An antibody Fv against a Nocardioides contact-dependent growth inhibition immunity protein

This site posed a mixed chemical problem: acidic side chains, costly to bury without a partner, lay beside aromatic and aliphatic helix surfaces. The target was a contact-dependent growth inhibition system immunity protein from Nocardioides, possibly a single domain of it.

Target sequence: MEAELLRQLMAAYFHEDFQDVYGGVWETIDAFVADDPAESVLLPDEIAAVLAEFPTEEATAGYVISLGCCYQPQPNDGGYRGWLAEIARRVSSAVGGARPV

Starting Fv: VH: EVQLQESGPSLVKPSQTLSLTCSVTGDSIRIRTWSWIRKFPGNKLEYMGYINGDGTTLYHPSLKSRISITRDTSKNQYYLQLNSVTTEDTATYYCARLYRFYWGQGTSVTVSS VL: DIVLTQSPATLSVTPGDSVSLSCRASQSVRKILHWYQQKSHESPRLLIKYASKLESGIPSRFSGSGSGTDFTLSINSVETEDFGMYFCQQQLHLPVTFGGGTKLEIK

All structures and binding changes were computed, and none was checked by experiment. H: and L: mark the binder's heavy and light chains, each numbered sequentially, and unprefixed residues belong to the target.

Round 1 changed H: arginine 32 and L: arginine 30 to tyrosine, and underperformed the starting design badly in silico. H:Arg32 in CDR-H1 had formed a salt bridge with Asp17. L:Arg30 in CDR-L1 had lain against Tyr13 and Phe32, hydrogen-bonding to Tyr13 and the Phe32 backbone and pairing with Glu39. The variant could not be placed reliably, perhaps because neutral rings cannot replace those charges.

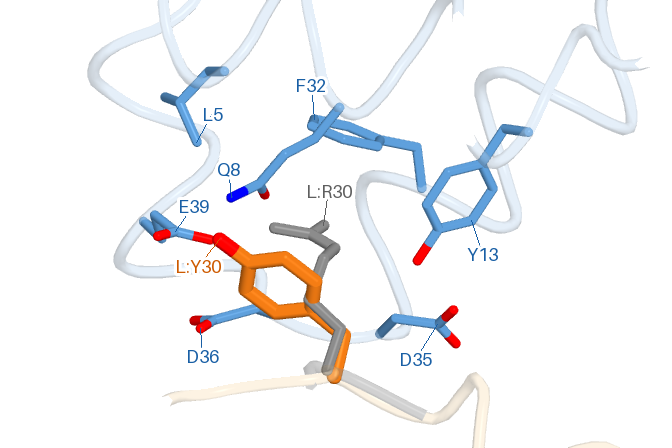
L: arginine 30 to tyrosine, overlaid on the earlier pose near Tyr13, Phe32 and Glu39, with the old side chain gray, the new orange and target residues blue. In every panel, a dashed line is a polar contact in that particular model; the description keeps to bonds found in a majority of the models.

Round 2, H: arginine 32 to valine with L: arginine 30 to methionine, also underperformed heavily in silico. Valine still met Glu16 but lost Asp17, and CDR-H3 contacts shifted toward Glu16. Methionine rested against Tyr13, Phe32 and Asp36 without arginine's polar bonds, suggesting that nonpolar contact alone was insufficient.

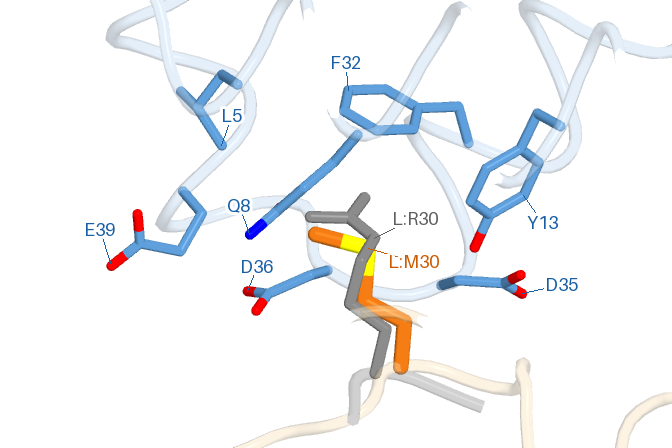
L: arginine 30 to methionine beside Tyr13, Phe32, Asp36 and Glu39.

In round 3, H: tyrosine 99 to tryptophan with L: leucine 94 to alanine outperformed the start in silico and became the current lead. In CDR-H3, the larger ring kept His15 and Glu16 and exchanged Asp17 for Ala12. H:Arg97 gained a salt bridge to Glu16, while H:Arg32 lost its bridge to Asp17. L: position 94 made no lasting contact, so tryptophan was the likelier contributor, though it was not tested alone.

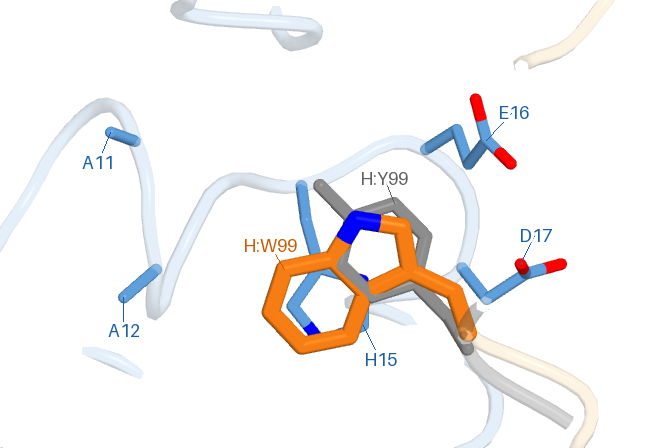
H: tyrosine 99 to tryptophan beside Ala12, His15, Glu16 and Asp17.

Round 4 paired H: arginine 100 to tryptophan with L: isoleucine 32 to tyrosine and underperformed the current lead by a wide margin in silico. H:Arg100 had bridged Asp17 and Asp20, and L:Ile32 had sat against Tyr13. No dependable pose emerged, possibly through lost charge or crowding.

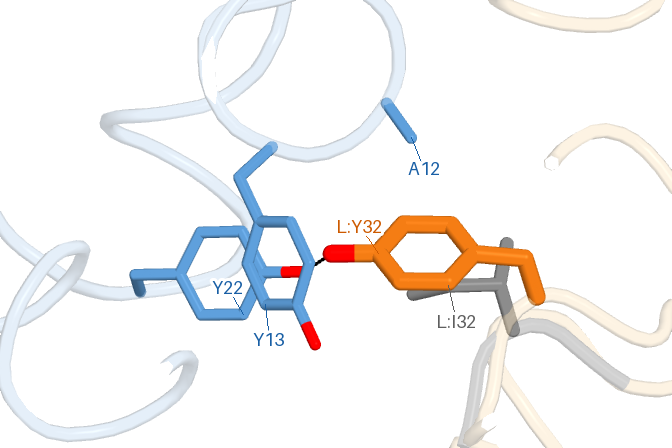
L: isoleucine 32 to tyrosine near Ala12, Tyr13 and Tyr22.

With H: threonine 33 to valine and L: arginine 30 to phenylalanine, round 5 underperformed severely in silico. Valine lacked the hydroxyl of H:Thr33, which had hydrogen-bonded to Glu16. Phenylalanine could not reproduce the polar network of L:Arg30, which now included Ser40. The binding geometry was left uncertain.

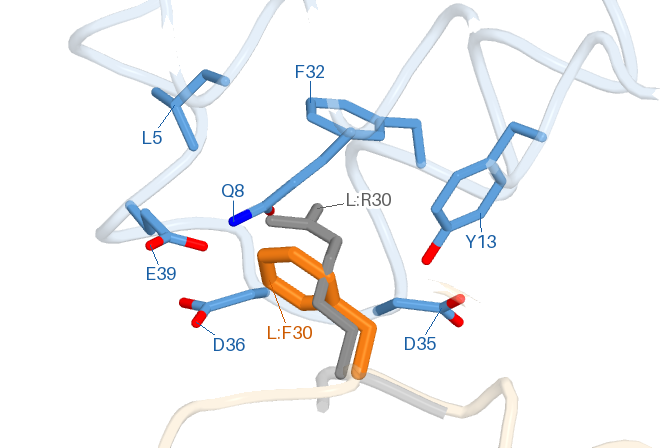
L: arginine 30 to phenylalanine, overlaid on the earlier pose near Tyr13, Phe32 and Glu39.

Round 6, L: arginine 30 to glycine with L: tyrosine 50 to phenylalanine, underperformed in silico. The binder shifted, leaving glycine grazing Gln8 and moving the CDR-L2 ring from Val21 to Tyr13. H:Arg32 and H:Arg97 turned from Glu16 to Asp20, consistent with the loss of an anchor.

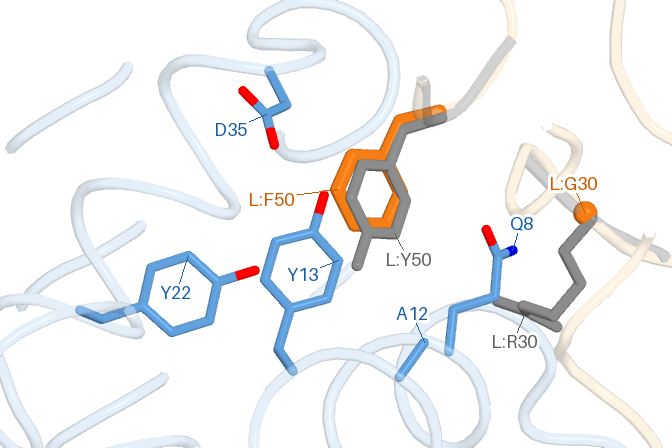
L: arginine 30 to glycine and L: tyrosine 50 to phenylalanine near Gln8, Tyr13 and Tyr22, with the old binder overlaid on the new pose.

Round 7 changed L: lysine 53 to aspartate and L: leucine 92 to glutamate, and underperformed sharply in silico. Aspartate lost lysine's marginal contact with Val21, while glutamate in CDR-L3 met Gln8 as leucine had. These small differences explained little, but added negative charge may have been repelled by the acidic target.

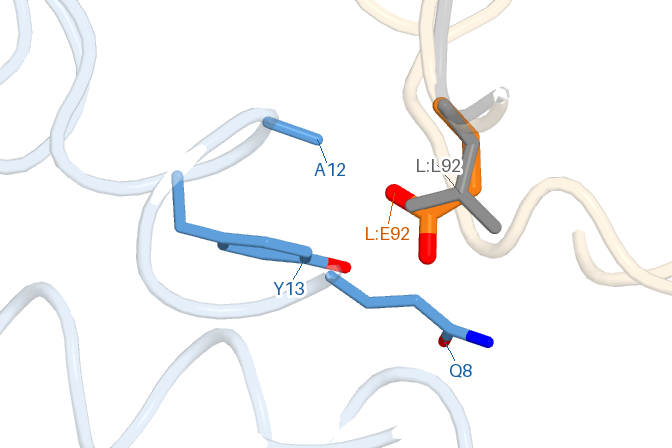
L: leucine 92 to glutamate near Gln8, Ala12 and Tyr13.

H: threonine 33 to phenylalanine and L: leucine 92 to threonine, in round 8, underperformed greatly in silico. L:Thr92 stayed against Gln8, but H:Phe33 only brushed Glu16 and Cys70. The lost hydrogen bonds to Glu16 were a plausible cause.

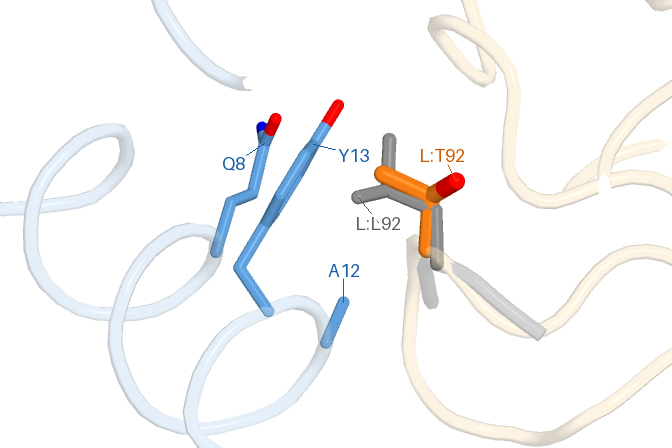
L: leucine 92 to threonine near Gln8, Ala12 and Tyr13.

Round 9 combined H: threonine 33 to isoleucine with L: leucine 92 to tyrosine and underperformed in silico. Tyrosine spread across Gln8, Ala12 and Tyr13, and L:His93 gained a hydrogen bond to Gln8. This apparently did not offset the loss of hydrogen bonds from H: position 33 to Glu16 and from L:Arg30 to Tyr13.

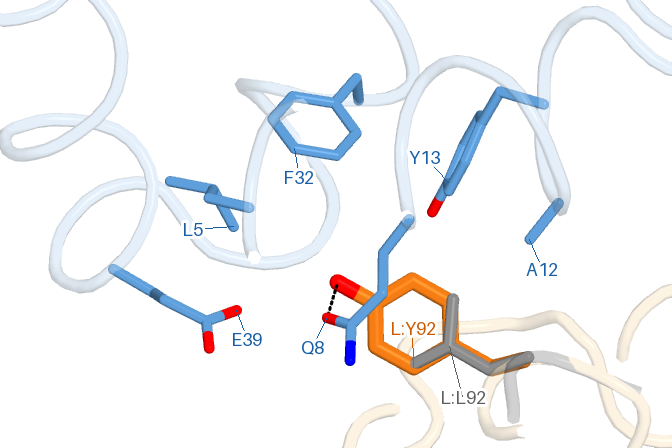
L: leucine 92 to tyrosine beside Gln8, Ala12 and Tyr13.

Round 10, H: arginine 100 to histidine with L: leucine 92 to asparagine, underperformed in silico as well. Histidine hydrogen-bonded to Asp17 and asparagine to Gln8, but the salt bridges of both H:Arg100 and H:Arg97 disappeared. Neutral hydrogen bonds seemed a poor substitute at the acidic loop.

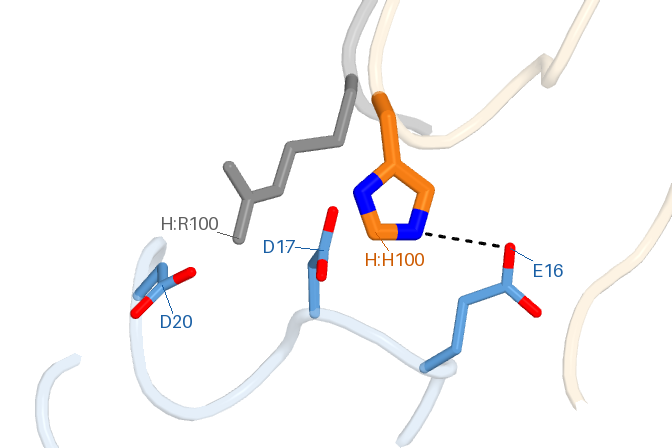
H: arginine 100 to histidine beside Glu16, Asp17 and Asp20.

In round 11, H: arginine 32 to histidine and L: arginine 30 to tyrosine underperformed markedly in silico. The edits removed one arginine that hydrogen-bonded to the Glu16 backbone and another that paired with Glu39. As in round 1, no trustworthy pose remained to separate their effects.

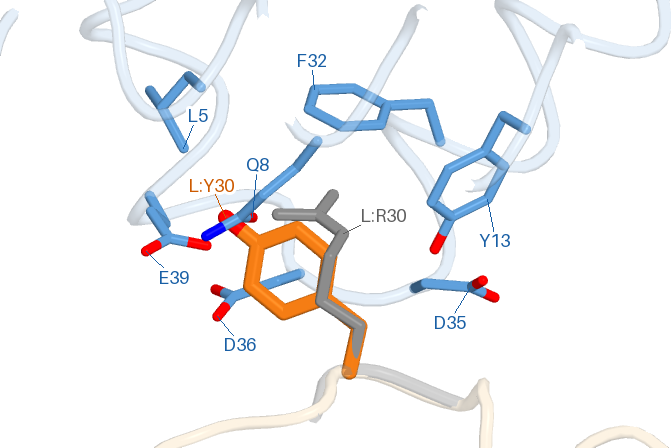
L: arginine 30 to tyrosine, overlaid on the earlier pose near Tyr13, Phe32 and Glu39.

Round 12 took L: tyrosine 50 and L: leucine 92 to arginine and underperformed drastically in silico. The old side chains had met uncharged Val21 and Gln8, and the new complex was poorly defined. Positive charge apparently did not suit every part of this acidic target.

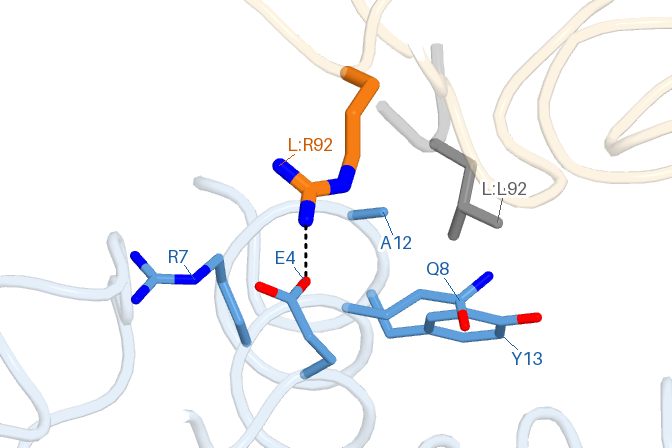
L: leucine 92 to arginine near Glu4, Arg7 and Gln8.

Round 13 changed H: arginine 32 and H: arginine 97 to lysine and roughly matched the current lead in silico, without replacing it. H:Lys32 kept the hydrogen bond to the Glu16 backbone, and H:Lys97 paired with Glu16 but released Asp17. Retaining the charge seemed sufficient here.

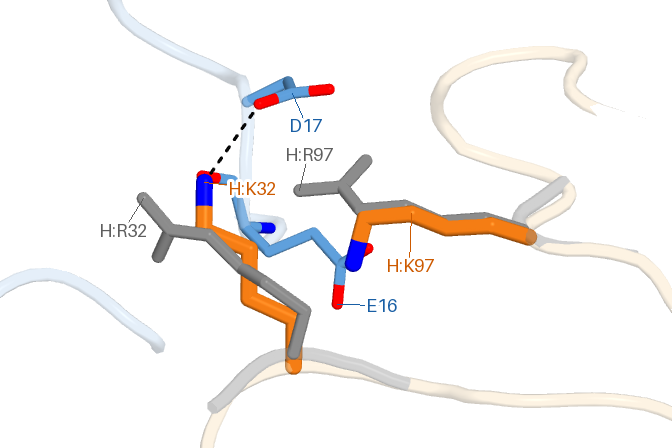
H: arginine 32 and H: arginine 97 to lysine beside Glu16 and Asp17.

L: glutamate 55 to aspartate with L: valine 96 to serine, in round 14, performed about level in silico and was not kept. Neither position held a persistent target contact before or after. H:Trp99 gained Asp17 and H:Arg97 lost its bridge to Glu16, with little net effect.

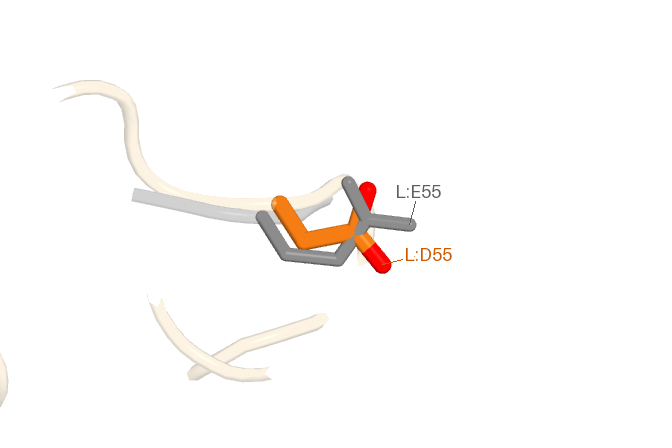
L: glutamate 55 to aspartate, with no target residue near enough to draw.

Round 15, L: arginine 30 to leucine with L: leucine 92 to tyrosine, underperformed by far in silico. No credible pose was found. L:Tyr92 had been accommodated in round 9, so suspicion fell on leucine, which could neither hydrogen-bond to Tyr13 and Ser40 nor pair with Glu39.

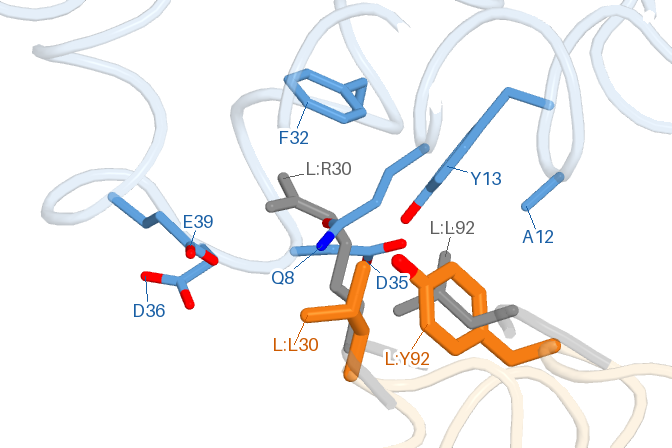
L: arginine 30 to leucine and L: leucine 92 to tyrosine near Gln8, Tyr13, Phe32 and Glu39.

Round 16 made the edits H: aspartate 54 to arginine and L: alanine 94 to serine, outperformed the current lead in silico, and replaced it. In CDR-H2, arginine lightly touched Ile65 where aspartate had made no lasting contact, and L: position 94 stayed clear of the target. The contacts did not explain the gain, though the charge reversal may have improved long-range attraction.

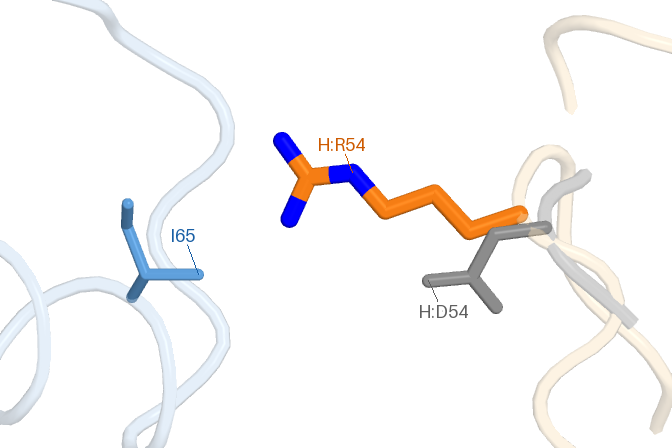
H: aspartate 54 to arginine near Ile65.

The round 16 design was the best overall and outperformed the start in silico, with a confidently modelled interface. It carried H: aspartate 54 to arginine, H: tyrosine 99 to tryptophan and L: leucine 94 to serine.

Final Fv: VH: EVQLQESGPSLVKPSQTLSLTCSVTGDSIRIRTWSWIRKFPGNKLEYMGYINGRGTTLYHPSLKSRISITRDTSKNQYYLQLNSVTTEDTATYYCARLWRFYWGQGTSVTVSS VL: DIVLTQSPATLSVTPGDSVSLSCRASQSVRKILHWYQQKSHESPRLLIKYASKLESGIPSRFSGSGSGTDFTLSINSVETEDFGMYFCQQQLHSPVTFGGGTKLEIK

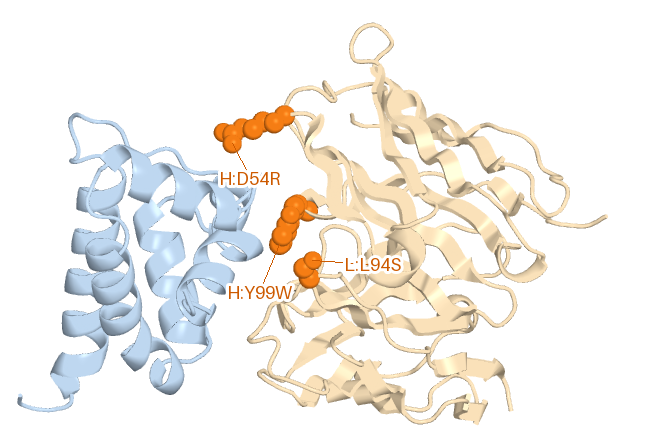
The final complex, with the target pale blue, the binder pale orange and side chains differing from the start as orange spheres.

The predictions favored two polar anchors, although paired edits left individual contributions uncertain. One was L:Arg30, lying against Tyr13 and Phe32 while reaching Glu39 and Ser40, and every variant lacking it underperformed. The other faced Glu16, Asp17 and Asp20, with a small hydrogen-bonding H:Thr33, arginine at H: position 100, and arginine or lysine at H: positions 32 and 97.

Around these, the favored designs had a large aromatic H:Trp99 against Ala12 and His15, and kept L:Ile32 on Tyr13, L:Tyr50 on Val21 and L:Leu92 on Gln8. The predictions argued against neutralizing the anchoring arginines, making H: position 33 hydrophobic, adding acidic side chains near the interface, and placing arginine opposite the uncharged Gln8 and Val21.